# Side-chain changes in a minibinder for a Nudix hydrolase

The target is a Nudix hydrolase domain-containing protein from a Halobacteriovoraceae bacterium.

Target sequence: MEETKYQGKFVKVTEELIEGETWERVYLNDGVEIFPITKEKKIILIKERRPHEKNKIRLKFVTGLIDNNEDPFLTANREMQEEIGLKAQNLTLLMHRESTGTINNNYYQFIATGLIPSKFPNPDGEDSIISYQAYSIDKIEEFFETGVISWGMSALAILRIKKMLENNEIMVE

Starting binder: MKEELKEFLEEVKEFRKEVEGFRDAFDDEWFEDFIEFEKNSDDDEEIEKLFKKFNKEQKIYNKMLLLLDYIINLLEKILEIEE

Here is the predicted structure of the unmutated complex.
Amino acid sequence: MEETKYQGKFVKVTEELIEGETWERVYLNDGVEIFPITKEKKIILIKERRPHEKNKIRLKFVTGLIDNNEDPFLTANREMQEEIGLKAQNLTLLMHRESTGTINNNYYQFIATGLIPSKFPNPDGEDSIISYQAYSIDKIEEFFETGVISWGMSALAILRIKKMLENNEIMVE
Amino acid sequence: MKEELKEFLEEVKEFRKEVEGFRDAFDDEWFEDFIEFEKNSDDDEEIEKLFKKFNKEQKIYNKMLLLLDYIINLLEKILEIEE
Repeated sequence: MEETKYQGKFVKVTEELIEGETWERVYLNDGVEIFPITKEKKIILIKERRPHEKNKIRLKFVTGLIDNNEDPFLTANREMQEEIGLKAQNLTLLMHRESTGTINNNYYQFIATGLIPSKFPNPDGEDSIISYQAYSIDKIEEFFETGVISWGMSALAILRIKKMLENNEIMVE
Repeated sequence: MKEELKEFLEEVKEFRKEVEGFRDAFDDEWFEDFIEFEKNSDDDEEIEKLFKKFNKEQKIYNKMLLLLDYIINLLEKILEIEE
């Protein structure tokens, strides 16, 4: 039987005794990552304040947590409207990754096109810096090469998007 | 009148492009300068003061771009109806 050993706001840790062995699991919230693509075939990234990290401002893609079994498509468009003030008319699921092992969650990656202005309020009122800018694929690859951005699932997504753009498989209008 | 609206729409689009260019250049310069400053300073209060200044200016650019996007969207809708 799986037993909860820690329950925080964002993290749950459990133990389970299976055939005389103790197995530990970590459960994280499900999440989304969005790659908004402009008419110029650039991808929008944000700069976010991270006062608890060594680098106090982090360059990242639009991301968010999925609340209470919310449809990931709804989460993705909500996060875009909150963070960059844009709504996607077209939201395409690029990848769904279900991690089921020591670390457990669902993660959804989206391509967003048909970007139109639509701003949702920032509800907490605290000034995390949200600066956003569109970058070329080449510049984003440079960010990975120099370690400015380092997460592997994002790198794989960018490689796939690059190929899709080269093959005219993404309609950016 | 329709041709004048089309010309205005193009002027607004060009202005939006200029504003975005200035915002992007400012953002690039600040990001690089801030990282360099952060490496050389342990004064958290000074770092926060610089962050607030940068954030204030970025919010102004973002508001301008949002307004220009709404204007462009409105003009495009008007021109679609006139067709």

All structures and outcomes here are model predictions, not experimental results.

1. The first step makes R23Q in the binder's first helix, where arginine hydrogen-bonds to the backbone of target Y132. Compared with the starting design, the variant shows a predicted gain in affinity and becomes the parent. Glutamine keeps that bond and also rests against target Q133. The pose shifts, and binder E20 and D24 form salt bridges with target K42. The shorter, neutral side chain may let the helix settle closer to this lysine.

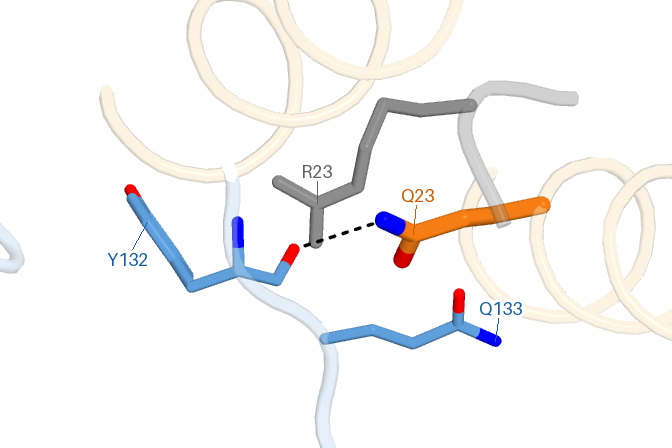
R23Q beside target Y132 and Q133, with the old side chain gray, the new one orange and target residues blue. Dashes in these pictures mark polar contacts in a single prediction; a bond that most other predictions lack is treated as absent in the text.

2. N55L, in the second helix, replaces an asparagine that hydrogen-bonds to target S131 and the backbone of I129. The predicted consequence is greatly weakened binding, and the parent stays. The variant cannot be placed reliably on the target. Leucine is similar in size but has no hydrogen-bonding side chain, so it probably leaves those polar groups without a partner.

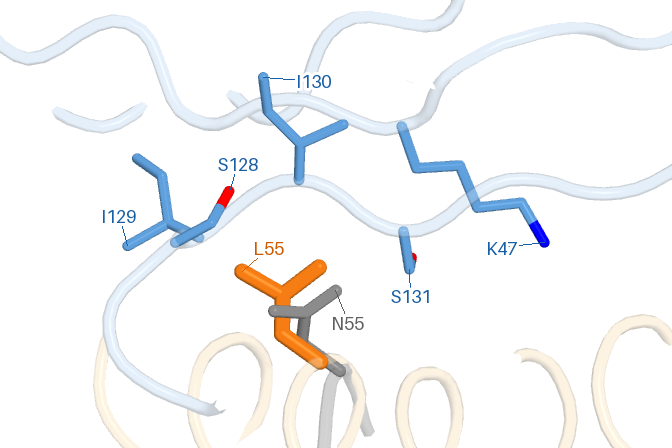
N55L overlaid on the parent's pose, near target K47 and S128 to S131.

3. F34Y adds a hydroxyl to a first-helix ring that lies against target I57. This change is expected to strengthen the complex, and it is carried forward. Tyrosine keeps the nonpolar contact and hydrogen-bonds to the I57 backbone, likely anchoring the ring. The pose also shifts: Q23 gives up its backbone bond, while binder R16 pairs with target E40 and binder D28 with target K139.

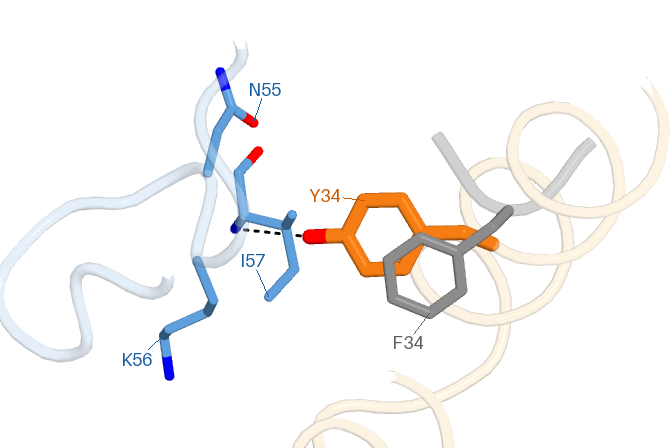
F34Y with target N55, K56 and I57.

4. D24N removes the charge from a first-helix aspartate that forms a salt bridge with target K42 and a hydrogen bond with Q133. Under this change, predicted affinity goes down, so the parent is kept. Asparagine retains the hydrogen bond but not the salt bridge. Because the two side chains have nearly the same shape, the charge is probably what matters.

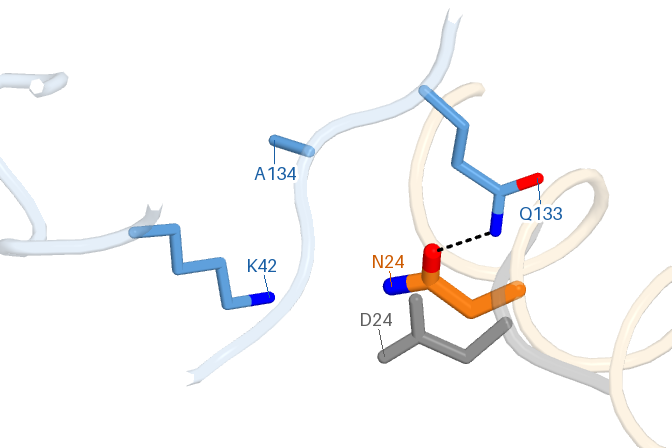
D24N with target K42, Q133 and A134.

5. This step combines Q23S/F51Y. Binder Q23 touches target Q133, while F51, in the second helix, nestles among target K47, E48, R49, I57, S128 and I129. Relative to the parent, the variant shows a predicted loss of affinity and is dropped. Serine hydrogen-bonds to Q133, but tyrosine keeps only R49 and I57. The pose moves, breaking the R16 and D28 salt bridges and the Y34 backbone bond. The hydroxyl may fit poorly at position 51, though either change could be responsible.

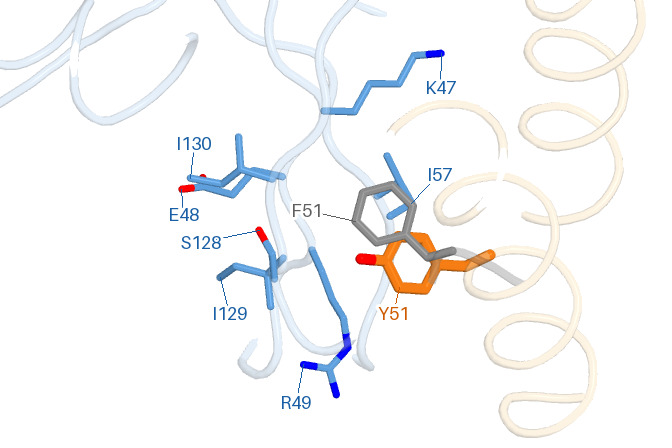
F51Y with target K47, E48, R49, I57 and S128 to I130.

6. K52R exchanges one positive side chain for another at a second-helix position with no lasting target contact. The predicted result is preserved binding, and the parent stays. Arginine finds no steady partner either, which probably explains why the swap matters so little.

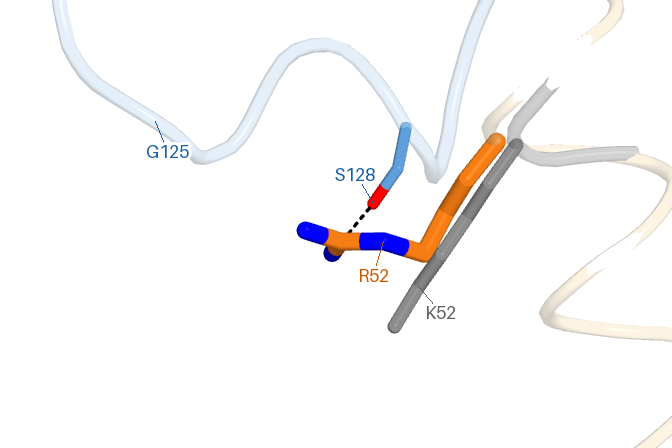
K52R near target G125 and S128.

7. L66G removes a second-helix side chain that leans on target L86. The change is expected to weaken the complex and is not kept. Glycine makes no steady contact, and binder N55 loses its hold on target D127, although it gains a bond to the S128 backbone. The likely costs are the lost hydrophobic contact and a less stable helix, since glycine makes the backbone more flexible.

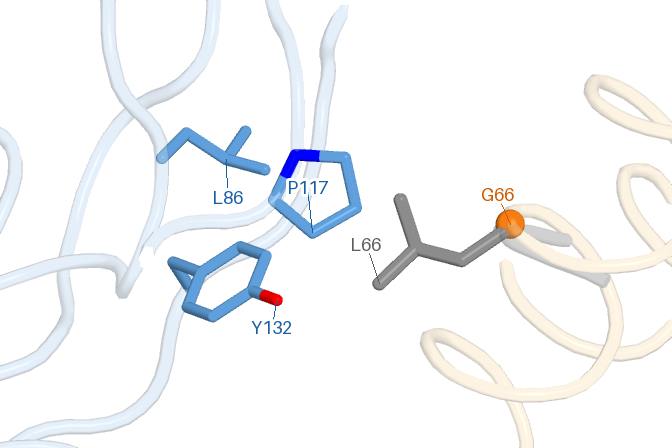
L66G with target L86, P117 and Y132.

8. D27Y/F51N alters both helices. Binder D27 forms a salt bridge with target K47, touches Q133 and hydrogen-bonds to Y135, while F51 occupies its site beside target R49 and I57. With this pair, predicted affinity falls sharply, and the parent remains. No dependable binding pose emerges. Tyrosine may crowd a small polar site, and asparagine cannot cover the surface that a phenyl ring does, but their effects cannot be separated.

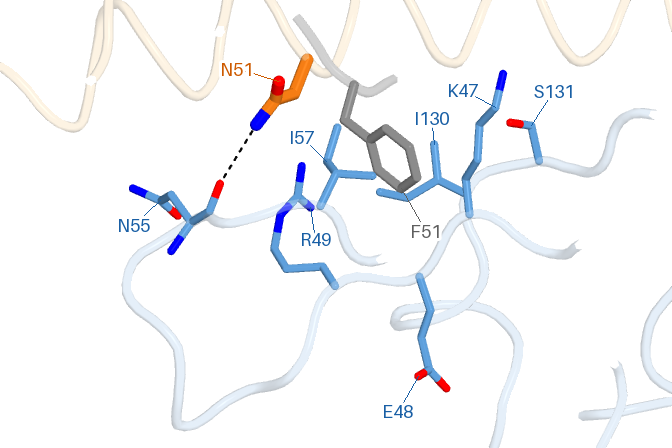
F51N with target K47, E48, R49, N55, I57, I130 and S131.

9. In E38R/F54L, the first-helix glutamate only grazes target K54, N55 and K56, and the second-helix phenylalanine rests against target K47. Compared with the parent, the variant is predicted to lose affinity and is set aside. Arginine hydrogen-bonds to target N55, and leucine touches K47 and I130. However, the pose shifts, and the salt bridges from binder R16 to target E40 and binder D44 to target K56 disappear. A positive charge near target lysines may be unfavorable, but neither change is tested alone.

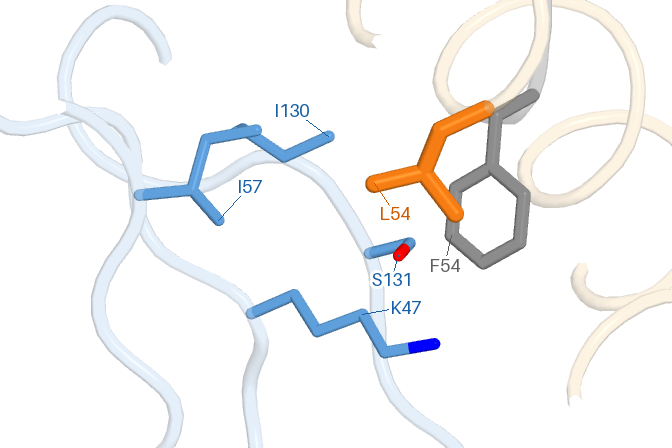
F54L with target K47, I57, I130 and S131.

10. F54D puts a small acid in place of that same ring against target K47. The predicted consequence is strengthened binding, and the variant becomes the parent. Aspartate forms a salt bridge with K47, hydrogen-bonds to target S131 and touches I130. Binder N55 now bonds to the I130 backbone, and Y34 moves its hydrogen bond to the backbone of target N55. A site lined by lysine and serine seems to reward polar complementarity over hydrophobic bulk.

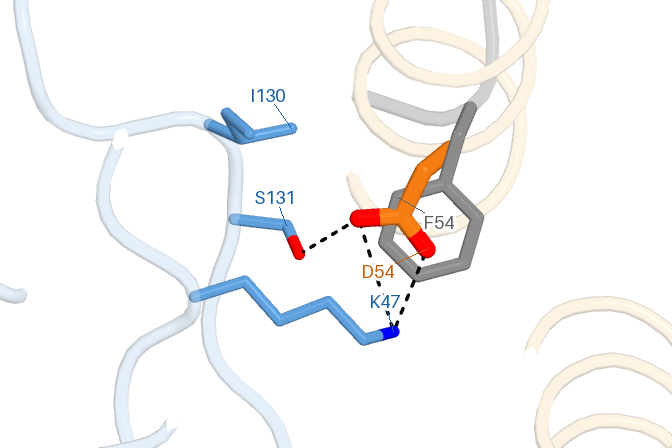
F54D with target K47, I130 and S131.

11. D27N neutralizes the aspartate that pairs with target K47 and contacts Q133 and Y135. It is expected to leave the complex about as strong as before, and the parent keeps D27. Asparagine replaces the salt bridge with a hydrogen bond to K47 and preserves the other contacts. Unlike at position 24, the charge seems dispensable, perhaps because binder D54 now also pairs with K47.

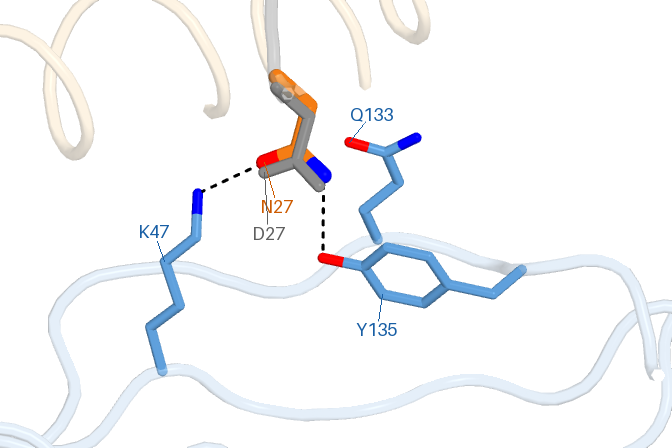
D27N with target K47, Q133 and Y135.

12. Y34Q replaces the tyrosine that lies against target I57 and bonds to the backbone of target N55. Under this change, predicted affinity drops steeply, and tyrosine stays. Glutamine only brushes I57 and makes no backbone bond. Taken with F34Y, this suggests that the ring provides the packing and holds the hydroxyl in place, which a flexible amide does not reproduce.

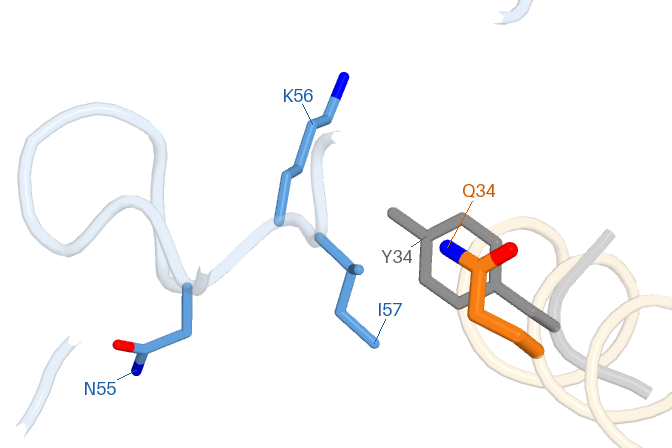
Y34Q with target N55, K56 and I57.

13. The step D27V/D42Y changes the aspartate facing target K47, Q133 and Y135, along with a binder loop residue that has no regular target contact. Against the parent, the variant shows a large predicted loss of affinity and is discarded. Its position on the target is uncertain. Valine cannot make the hydrogen bonds that both aspartate and asparagine make at position 27, a plausible cause, although tyrosine could also disturb the loop.

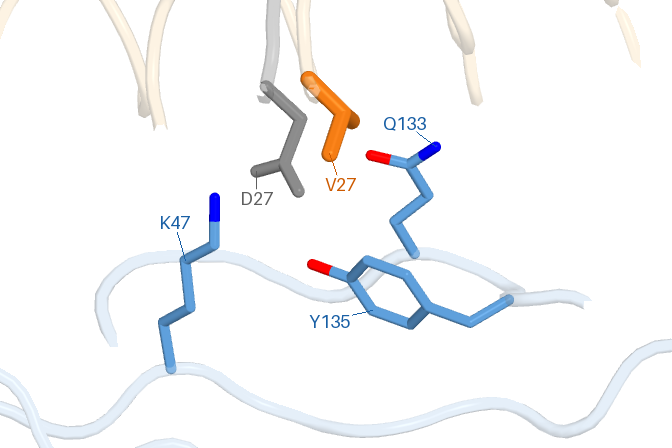
D27V with target K47, Q133 and Y135.

14. E20D/F31W makes a pair of first-helix changes. Binder E20 pairs with target K42 but also lies near the like-charged E40, and F31 touches target K47. The predicted result is stronger binding, and both changes enter the parent. The shorter aspartate keeps the salt bridge without the close approach to E40. Tryptophan keeps K47 and extends to target L59, F143 and V148. Reduced repulsion and greater hydrophobic burial could both help, and their shares are unknown.

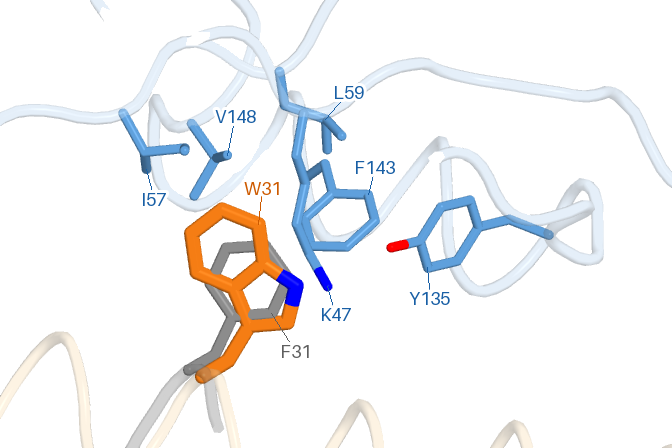
F31W with target K47, I57, L59, Y135, F143 and V148.

15. R16F replaces the first-helix arginine that forms a salt bridge with target E40. It is expected to weaken the complex greatly, so arginine is retained. Phenylalanine still touches E40 but cannot balance its charge. A new salt bridge between binder D69 and target K39 apparently does not compensate.

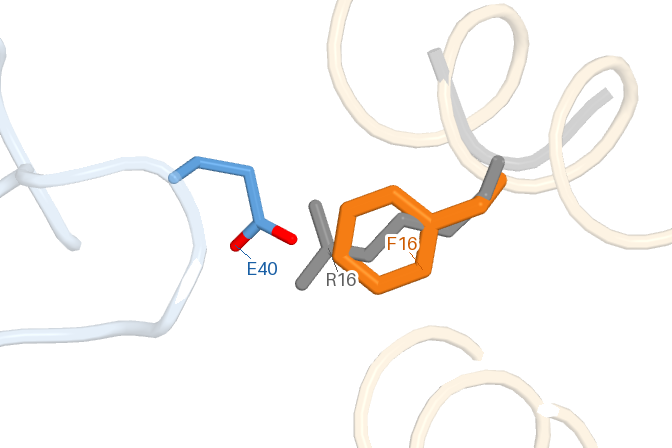
R16F with target E40.

16. W31D puts an acid where tryptophan lies against target K47, L59, F143 and V148. With this change, predicted affinity plunges, and the parent stands. The variant has no well-defined pose. Aspartate suits position 54, also beside K47, but here it would face mostly hydrophobic side chains, likely leaving a gap and a poorly solvated charge.

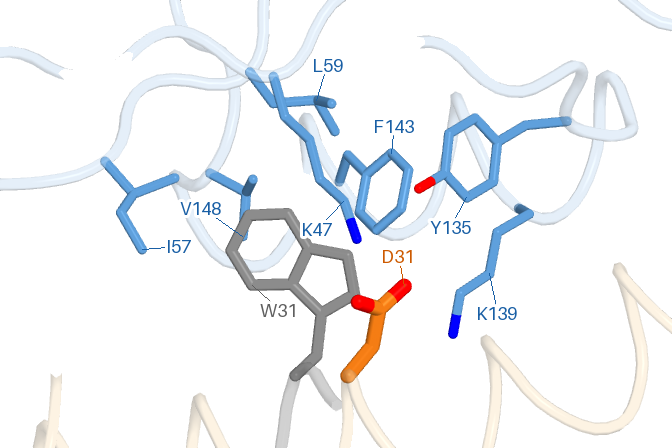
W31D with target K47, I57, L59, Y135, K139, F143 and V148.

The best design is the one from step 14, carrying E20D/R23Q/F31W/F34Y/F54D. It has a confidently modelled interface and is predicted to bind far better than the starting design.

Final binder: MKEELKEFLEEVKEFRKEVDGFQDAFDDEWWEDYIEFEKNSDDDEEIEKLFKKDNKEQKIYNKMLLLLDYIINLLEKILEIEE

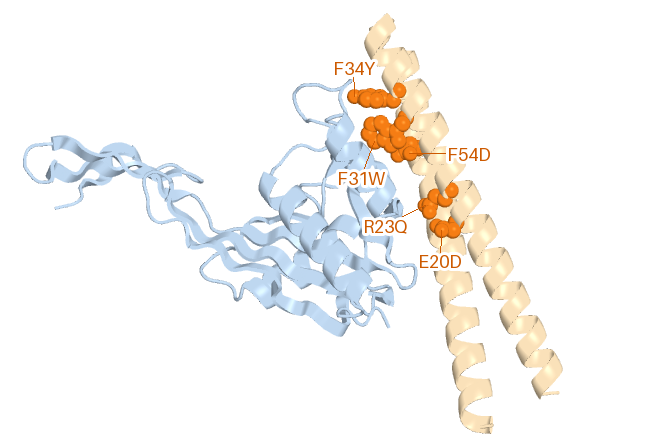
The final complex, with the target pale blue, the binder pale orange and the side chains that differ from the start as orange spheres.

For this target, the predictions favor aromatic side chains on the nonpolar patches: tryptophan at binder position 31 against target L59, F143 and V148, and tyrosine at 34 against I57, with its hydroxyl reaching the backbone. Leucine at 66 is preferred to glycine. Phenylalanine at 51 is also worth keeping, though it was only varied alongside other changes.

Around these patches, the predictions favor matched charges and hydrogen bonds: binder R16 for target E40, binder D20 and D24 for target K42, and binder D54 for target K47 and S131. Glutamine suits binder position 23, asparagine suits 55, and 27 accepts aspartate or asparagine. The changes to avoid are removing the charge at 16 or 24, putting a nonpolar side chain at 55 or probably 27, and replacing the ring at 31 or 34 with a smaller polar group.